# Mutating an antibody Fv against a rhodanese domain

The target is a bacterial rhodanese domain-containing protein, or possibly one domain of it. The site combines two strands and their connecting loop with a neighbouring helical surface.

Target sequence: MQIKQITPPEAKAALDADPSAVYLDVRTEMEFAMGHPTGAINVPIASPDSATGGMRLNPDFLAVAQKVLPKDRPIFCGCQVGQRSQMAAQVLVQAGYTNVANVQGGFGGARDTTGWKAAGLPVSSEAGDDVSYAGLRKKAGL

The binder is an antibody Fv with a heavy chain (HC) and a light chain (LC), each numbered sequentially.

Starting design: VH: DVQLKQSGPGLVQPSQSLSITCTVSGFSLTNYAIHWVRQSPGKGLEWLGVISRDGETKYNAAFISRLTISKDNSKSQVFFKMNSLQANDTGIYYCGRLDERNAFNYWGQGTSVTVSS VL: DIQMTQTTSSLSASLGDRVTISCRASQDIYNLLNWYQQKPDGTVKLLIYYASKLESGVPSRFSGSGSGTDYSLTISNLEQEDIATYFCQQGYSRYGTFGGGTKLEIK

Predicted complex (target, then binder):
Amino acid sequence: MQIKQITPPEAKAALDADPSAVYLDVRTEMEFAMGHPTGAINVPIASPDSATGGMRLNPDFLAVAQKVLPKDRPIFCGCQVGQRSQMAAQVLVQAGYTNVANVQGGFGGARDTTGWKAAGLPVSSEAGDDVSYAGLRKKAGL
Amino acid sequence: DVQLKQSGPGLVQPSQSLSITCTVSGFSLTNYAIHWVRQSPGKGLEWLGVISRDGETKYNAAFISRLTISKDNSKSQVFFKMNSLQANDTGIYYCGRLDERNAFNYWGQGTSVTVSS
Amino acid sequence: DIQMTQTTSSLSASLGDRVTISCRASQDIYNLLNWYQQKPDGTVKLLIYYASKLESGVPSRFSGSGSGTDYSLTISNLEQEDIATYFCQQGYSRYGTFGGGTKLEIK
């Protein structure tokens, strides 16, 4: 099973065309608060692990995602550059999500891929309960 | 450029100690952890331990009684010392750094260690 | 601990062959599986991450596949420089674990 890849402009067009589609920002809460695609929701896949220098997976990722996202909804996973969101997309697909894509280049862009921000797409810093991880955790009963 | 450069190969007599220095460049040890891994015949790659950016250590339980990892941030050096070597400790020892994929994208060149009987 | 098993410890093949190296995890690791190449001189590099993503600078004759607990590395059109030992490693847990390795030799 290969994860569908989509560019930020393609993701924007798909989000505009389908009100049920969701941009899932899997970056940290701090990254989300500093700026994210307009309309995105935040469920972090992982956080930096200072003990190892790698990443510590968020043990609540699936529990929160499954409570707030129906499994057949179009979901575009985005992170800063496209790597963490690839991981998140793989986790969702293994859990039975059927319409998941990874946003290549993410919010900030990668070496050869223009990100959401550099593409001039809409950016927000809204962190209310409907979009923030803290709010979504609360909705999920966690 | 990120680089990890290890001290040269070693011949060690049984019951003696192994010391390896990993000198890093292109990043600061105050910001990154350094791992140690070895390859031995018949066991493949085996994680030995890590020293965090803050100097805290964690060791594989099989090695905790004889392994010490330390560092000098100002010299960009990480020190690996393992005591009481036996023949089955023969192998290639590596320092390495993880990235956000939990993958070792940066490896030292390896230190070949032979424990003669 | 998550155990990573490479049941084939060594392989021989001819130049130009297609070879496949297997790796099995003791539990689901959600495609968080890395492949490494250890050359005869001892140098190690990352080849594949997230089970199937090719690391920058790695030749396209290398590919990875699998899901759940079963993963593989495929080398198409085998070349002399591909003489090496190949290791899988899971990146799902905090302290990832390695497979035992598969040594590839060319006849």
């Amino acid at each position: 099973m290969q994860i569908k890849q989509i560019t930020p402009p393609e993701a924007k067009a798909a989000l505009d065309a389908d009100p049920s589609a969701v941009y899932l920002d899997v970056r940290t809460e701090m990254e989300f608060a500093m700026g994210h695609p307009t309309g995105a929701i935040n469920v972090p896949i992982a956080s930096p692990d200072s003990a190892t220098g790698g990443m510590r997976l968020n043990p609540d990722f699936l529990a929160v995602a499954q409570k707030v996202l129906p499994k057949d909804r179009p979901i575009f996973c985005g992170c800063q550059v496209g790597q963490r969101s690839q991981m998140a997309a793989q986790v969702l697909v293994q859990a039975g999500y059927t319409n998941v894509a990874n946003v290549q280049g993410g919010f900030g862009g990668a070496r050869d891929t223009t990100g959401w921000k550099a593409a001039g797409l809409p950016v927000s810093s809204e962190a209310g309960d409907d979009v923030s991880y803290a709010g979504l955790r609360k909705k999920a009963g966690l | 450029d990120v680089q990890l450069k290890q001290s040269g190969p070693g011949l060690v007599q049984p019951s003696q100690s192994l010391s390896i220095t990993c000198t890093v460049s292109g990043f600061s040890l105050t910001n990154y952890a350094i791992h140690w891994v070895r390859q031995s015949p018949g066991k493949g790659l085996e994680w030995l331990g890590v020293i965090s950016r803050d100097g805290e250590t964690k060791y594989n339980a099989a090695f905790i009684s004889r392994l010490t990892i330390s560092k000098d941030n100002s010299k960009s050096q990480v020190f690996f010392k393992m005591n009481s070597l036996q023949a089955n400790d023969t192998g290639i020892y590596y320092c390495g750094r993880l990235d956000e994929r939990n993958a070792f994208n940066y490896w030292g060149q390896g230190t070949s260690v032979t424990v003669s009987s | 601990d998550i155990q990573m098993t490479q049941t084939t410890s060594s392989l021989s093949a001819s130049l130009g062959d297609r070879v496949t190296i297997s790796c099995r995890a003791s539990q689901d690791i959600y495609n968080l599986l890395n492949w490494y190449q250890q050359k005869p001189d001892g140098t190690v590099k990352l080849l594949i991450y997230y089970a199937s993503k090719l690391e920058s600078g790695v030749p396209s004759r290398f590919s990875g596949s699998g899901s759940g607990t079963d993963y593989s590395l495929t080398i198409s059109n085998l070349e002399q420089e591909d003489i090496a030992t190949y290791f899988c490693q899971q990146g799902y847990s905090r302290y990832g674990t390695f497979g035992g390795g598969t040594k590839l030799e060319i006849k």

At the outset, both chains gather around target Thr52 in the loop, while the LC also covers the helical stretch from target Gln83 to Gln94. Every structure and effect here comes from comparing computer predictions, with nothing measured. Each design is made from, and judged against, the best so far, called the incumbent.

## Design 1: LC Tyr49Arg

What happens when this framework tyrosine becomes arginine?

Prediction: The mutation is strongly deleterious. LC Tyr49 only grazes target Gln83, yet with arginine the complex cannot be modelled reliably. So slight a contact does not explain the loss; perhaps the ring supports the nearby binding loops.

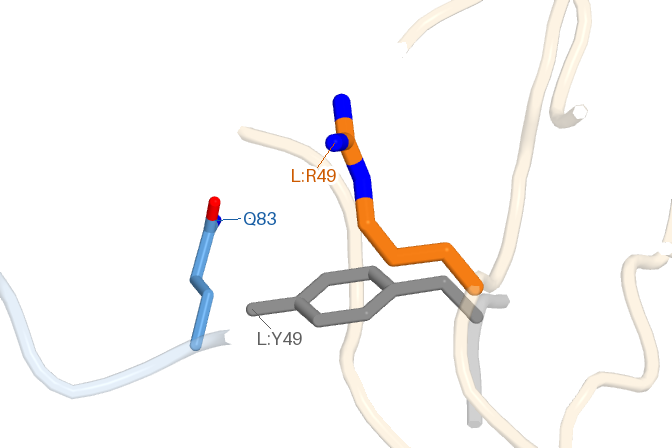
LC Tyr49Arg on the starting pose beside target Gln83, with the old side chain gray, the new orange and the target blue. Throughout, dashed lines are the polar contacts of just the one model drawn; some don't hold up in repeat predictions, and the text doesn't count them.

## Design 2: HC Ala33His + LC Tyr50Ser

Suppose a CDR-H1 side chain grows while one in CDR-L2 shrinks?

Prediction: Computed affinity is far lower, and no dependable pose emerges. In the incumbent, HC Ala33 rests against target Thr52, while LC Tyr50 contacts target Gln83, Gln86 and Met87 and hydrogen-bonds to the Gln83 backbone. Histidine may crowd the loop, serine may uncover the helix, or both.

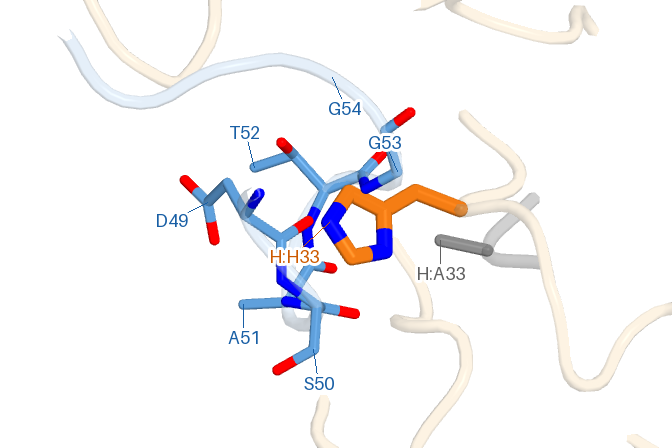
HC Ala33His on the starting pose, with target Asp49 through Gly54.

## Design 3: LC Tyr92Phe

Does this CDR-L3 tyrosine need its hydroxyl?

Prediction: Removing it is neutral, so the incumbent stays. Either ring lies against target Leu57, suggesting that the contact is nonpolar.

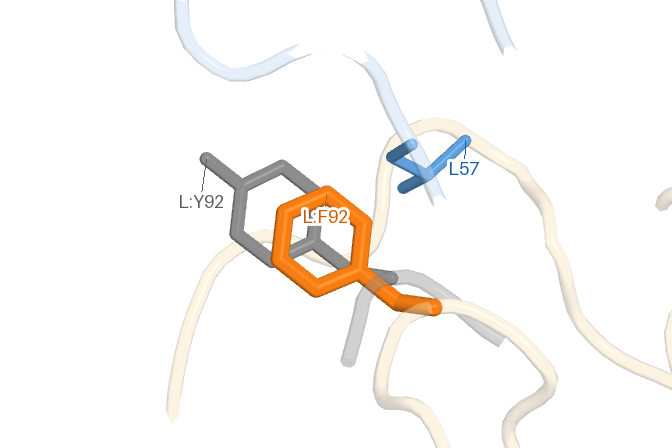
LC Tyr92Phe beside target Leu57.

## Design 4: LC Asn31Asp + LC Tyr95Gly

What if CDR-L1 gains an acid and CDR-L3 loses a ring?

Prediction: Modelled affinity is about the same, and neither mutation is kept. LC Asp31 hydrogen-bonds to target Gln90, which asparagine simply touched. LC Gly95 gives up the contact with target Thr52, and LC Arg94 loses its packing against target Asp49 and Arg56. Gains and losses may cancel.

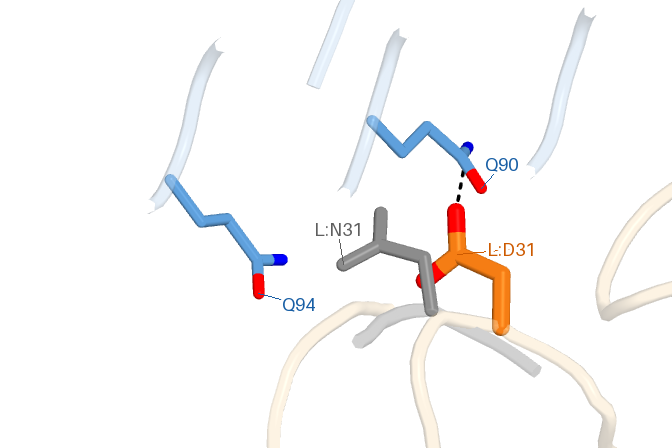
LC Asn31Asp with target Gln90 and Gln94.

## Design 5: LC Asn31Thr

How does threonine fare at that same CDR-L1 position?

Prediction: It is beneficial, and this design becomes the incumbent. LC Thr31 turns a packing contact with target Gln90 into a hydrogen bond. The LC Tyr50 backbone also gains a bond to that glutamine, although LC Tyr30 loses contact with target Gln94. The short hydroxyl side chain plausibly helps position the glutamine's amide for both partners.

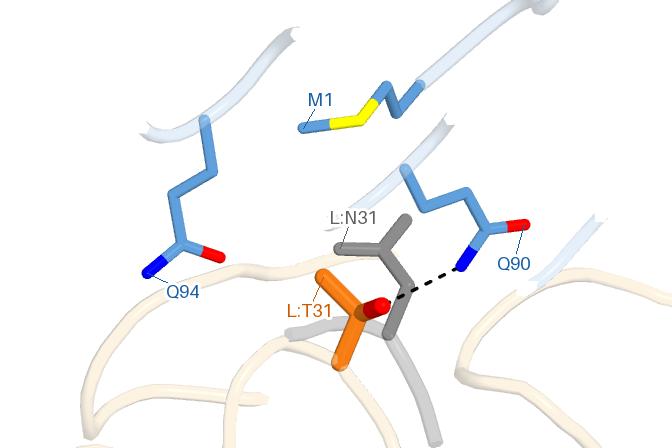
LC Asn31Thr with target Met1, Gln90 and Gln94.

## Design 6: LC Lys53Asp

What does reversing this CDR-L2 charge do?

Prediction: Expected affinity is lower, so lysine stays. It only brushes target Gln86 and Gln90, whereas aspartate hydrogen-bonds to both. The contacts alone do not explain the decline; stripping water from a carboxylate may cost more than those bonds repay.

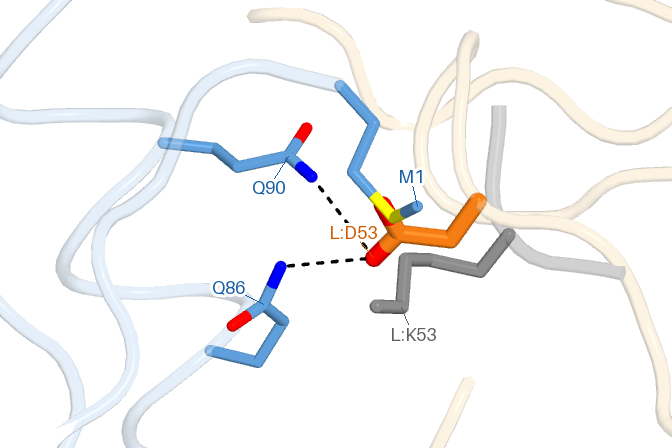
LC Lys53Asp with target Met1, Gln86 and Gln90.

## Design 7: HC Ser52His + HC Arg101Thr

What follows from histidine in CDR-H2 and threonine in CDR-H3?

Prediction: The pair is strongly deleterious and leaves the binding pose uncertain. In the incumbent, HC Ser52 sits against target Ala51, and HC Arg101 against target Gln83. Crowding at the loop or lost reach to the helix could be responsible, but the two cannot be separated here.

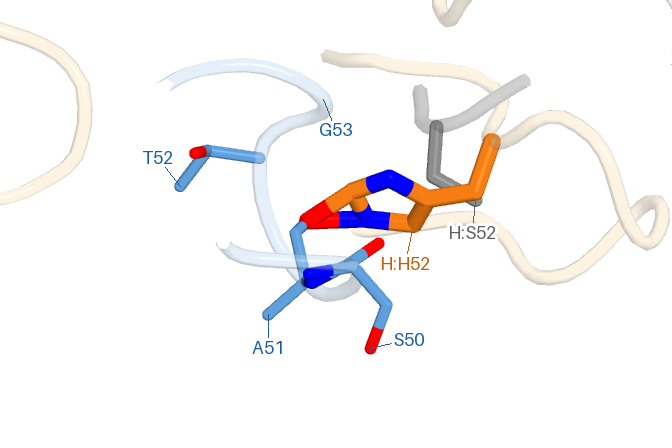
HC Ser52His with target Ser50, Ala51, Thr52 and Gly53.

## Design 8: HC Arg53Lys

Does it matter which basic residue occupies this CDR-H2 position?

Prediction: The exchange is neutral and is not adopted. Both side chains merely skim target Ser50, consistent with a peripheral role.

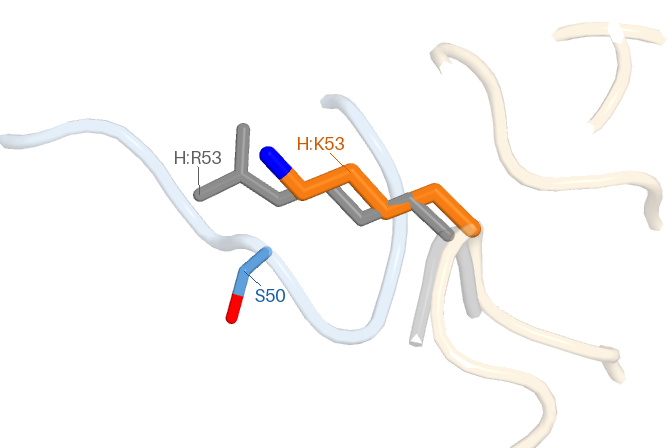
HC Arg53Lys near target Ser50.

## Design 9: HC Arg101Leu + LC Arg94Lys

What about replacing an arginine in each CDR3?

Prediction: Computed affinity falls sharply, with no trustworthy pose. In the incumbent, HC Arg101 meets target Gln83, while LC Arg94 contacts target Thr52 and forms a salt bridge with target Asp49. Lysine keeps the charge but lacks arginine's broad hydrogen-bonding tip, and leucine has neither. Either mutation could account for the loss.

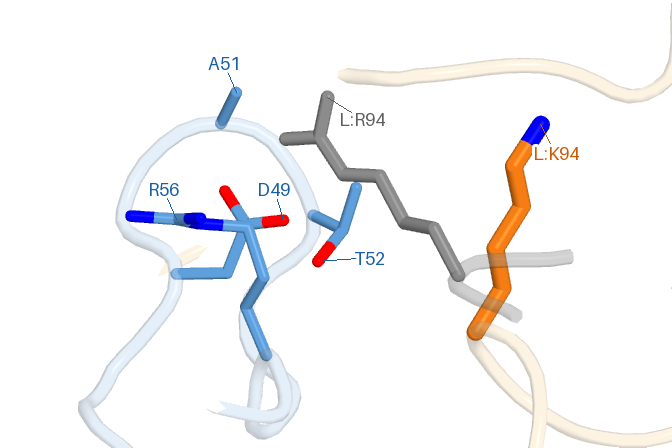
LC Arg94Lys with target Asp49, Ala51, Thr52 and Arg56.

## Design 10: LC Ser52Trp

How does a large aromatic group fare in CDR-L2?

Prediction: It is neutral, leaving the incumbent in place. Serine scarcely reaches target Met1, while tryptophan lies against target Met1, Ile3 and Gln90. There seems to be room here, but a wider contact need not be a better one.

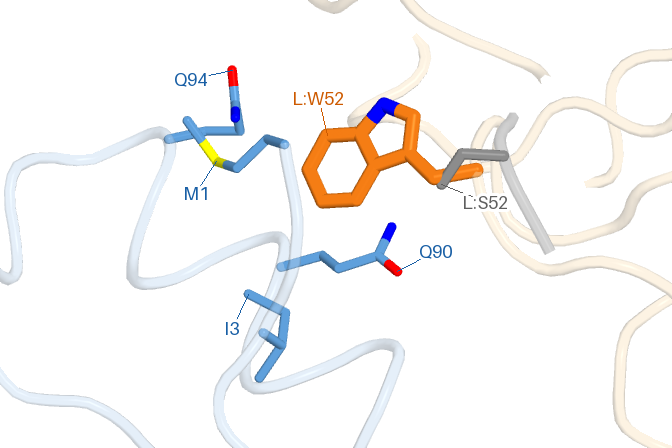
LC Ser52Trp with target Met1, Ile3, Gln90 and Gln94.

## Design 11: LC Tyr92Phe

Does this CDR-L3 mutation behave differently with LC Thr31 present?

Prediction: Modelled affinity again hardly moves, and tyrosine stays. Phenylalanine preserves the contact with target Leu57, and LC Tyr30 gains one with target Leu62, to no evident advantage.

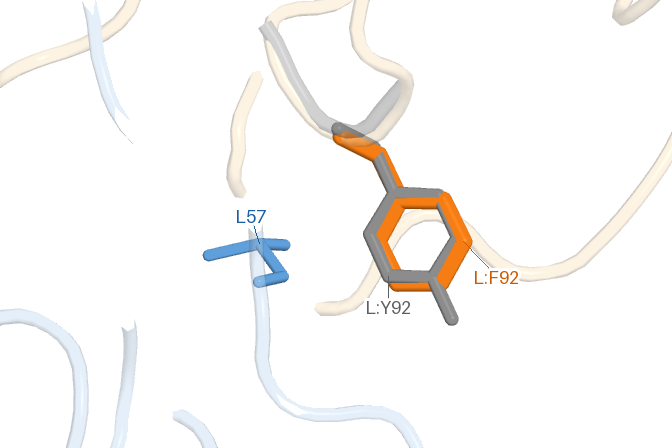
LC Tyr92Phe next to target Leu57.

## Design 12: HC Ser52Ala + HC Leu98Ile

What comes of conservative changes in CDR-H2 and CDR-H3?

Prediction: Together they are neutral and are not carried forward. HC Ala52 touches target Ala51 as serine did, so the hydroxyl appears dispensable. At HC 98, leucine contacts target Thr52 and Gly54, while isoleucine shifts to target Gly53 and Gly54.

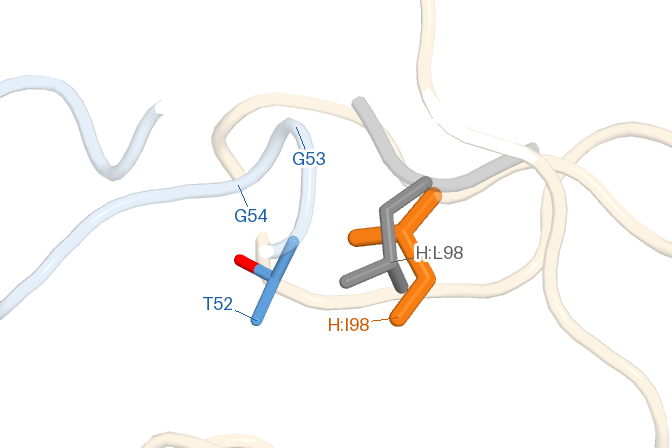
HC Leu98Ile with target Thr52, Gly53 and Gly54.

## Design 13: LC Leu32Val + LC Ser52Leu

Suppose CDR-L1 loses a little bulk while CDR-L2 gains some?

Prediction: Expected affinity is higher, making this the new incumbent. LC Val32 retains leucine's contacts with target Leu57 and Met87. LC Leu52 settles against target Met1 and Gln90, where serine only grazed Met1. Elsewhere, HC Asn102 gains packing with target Met55, and LC Tyr50 with target Gln83. The aliphatic pair may allow a closer overall fit, though neither mutation can be credited alone.

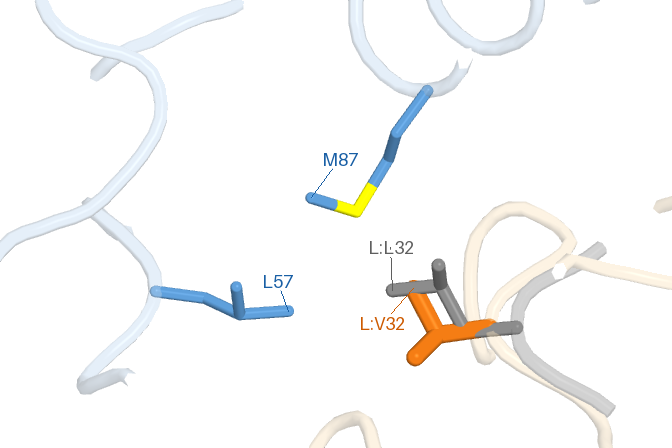
LC Leu32Val with target Leu57 and Met87.

## Design 14: LC Tyr50Met

Can a flexible side chain stand in for this CDR-L2 ring?

Prediction: Methionine is neutral, so the incumbent holds. The contact with target Met87 and the backbone hydrogen bond to target Gln90 persist, while packing moves from target Gln83 to Gln86. Nonpolar bulk may matter more than aromaticity.

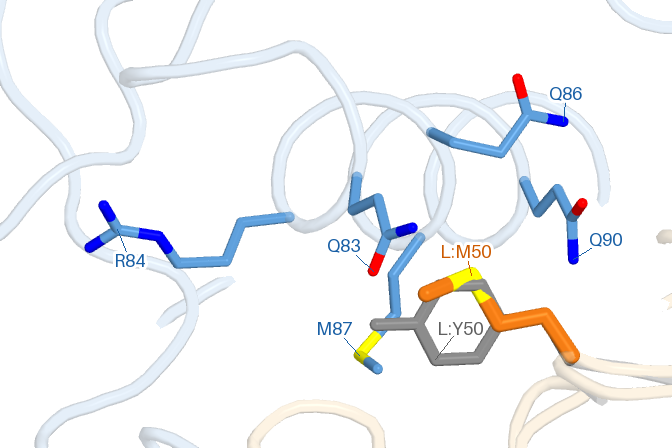
LC Tyr50Met with target Gln83, Arg84, Gln86, Met87 and Gln90.

## Design 15: HC Asn102Leu

What if a CDR-H3 amide becomes a hydrocarbon of similar size?

Prediction: The change is severely deleterious, and no reliable complex results. HC Asn102 nestles against target Met55 and hydrogen-bonds to its backbone. Leucine's side chain cannot make that bond and probably leaves a polar backbone group unpartnered.

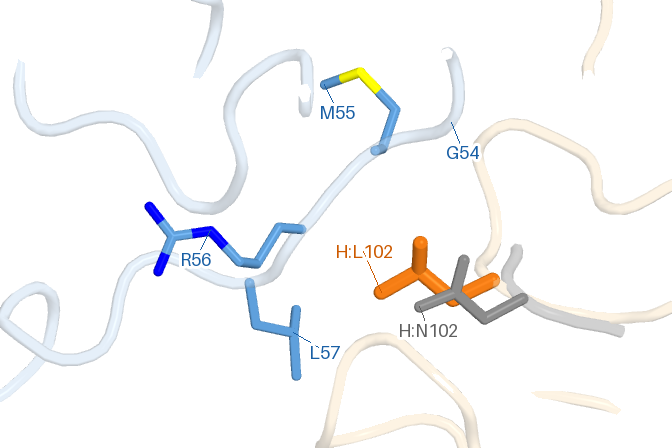
HC Asn102Leu with target Gly54, Met55, Arg56 and Leu57.

## Design 16: LC Tyr92Lys

How does a positive charge fare at this CDR-L3 position?

Prediction: Computed affinity is essentially unchanged, and the mutation is set aside. Lysine contacts target Leu57 as tyrosine does, presumably through its hydrocarbon stem.

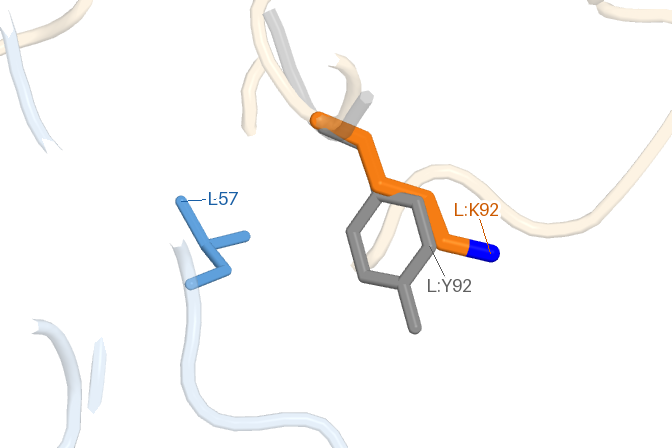
LC Tyr92Lys beside target Leu57.

## Design 17: LC Tyr50Arg

And what of a positive charge in place of the CDR-L2 tyrosine?

Prediction: Modelled affinity is much lower, with no convincing pose. Tyrosine covers target Gln83 and Met87 while its backbone bonds to target Gln90. Since methionine is tolerated, the likely difficulty is placing a charge against target Met87, with target Arg84 nearby.

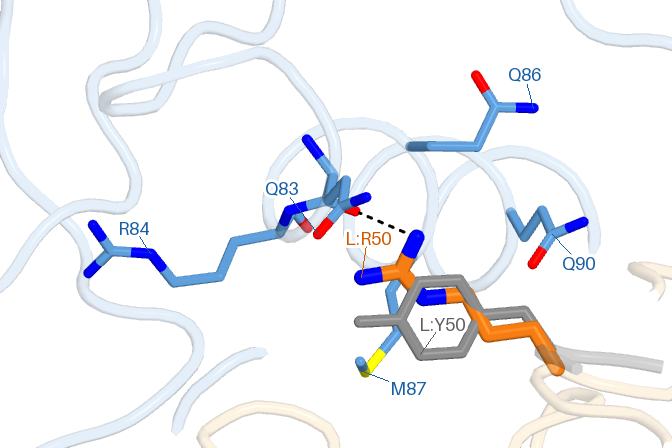
LC Tyr50Arg with target Gln83, Arg84, Gln86, Met87 and Gln90.

## LC Asn31Thr + LC Leu32Val + LC Ser52Leu

Design 13, carrying these three mutations, is the best overall, with predicted affinity far higher than at the start.

Final design: VH: DVQLKQSGPGLVQPSQSLSITCTVSGFSLTNYAIHWVRQSPGKGLEWLGVISRDGETKYNAAFISRLTISKDNSKSQVFFKMNSLQANDTGIYYCGRLDERNAFNYWGQGTSVTVSS VL: DIQMTQTTSSLSASLGDRVTISCRASQDIYTVLNWYQQKPDGTVKLLIYYALKLESGVPSRFSGSGSGTDYSLTISNLEQEDIATYFCQQGYSRYGTFGGGTKLEIK

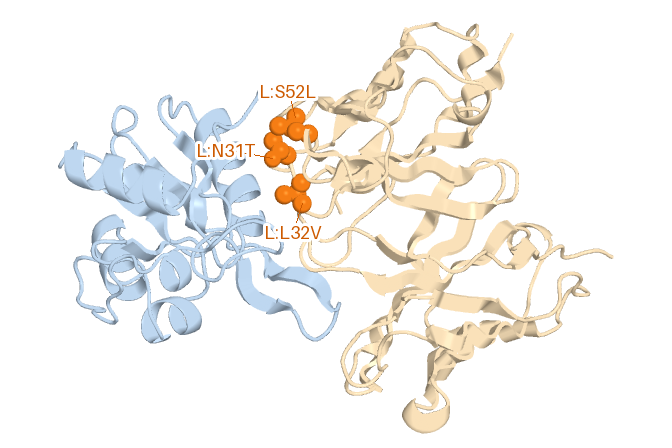
The whole final complex, with the target pale blue, the binder pale orange and the mutated side chains as orange spheres.

What, then, does this target want from a binder? Around its loop and strands, the predictions favor small residues at HC 33 and 52, aliphatic packing at HC 98, and polar side chains that bond to the target backbone: HC His35 to Thr52 and HC Asn102 to Met55. They also favor keeping LC Arg94 at target Asp49 and HC Arg101 at target Gln83, although the evidence for these arginines and the small residues comes only from paired mutations, and HC His35 is never varied.

Along the helix, they favor threonine at LC 31 to bond with target Gln90, a sizeable uncharged residue at LC 50 over target Met87, and the aliphatic pair LC Val32 and LC Leu52. LC 92 is permissive, meeting target Leu57 with tyrosine, phenylalanine or lysine.

The predictions argue against arginine at LC 49 or 50, aspartate at LC 53 and leucine at HC 102. They also show that an added hydrogen bond or a larger contact does not by itself raise predicted affinity.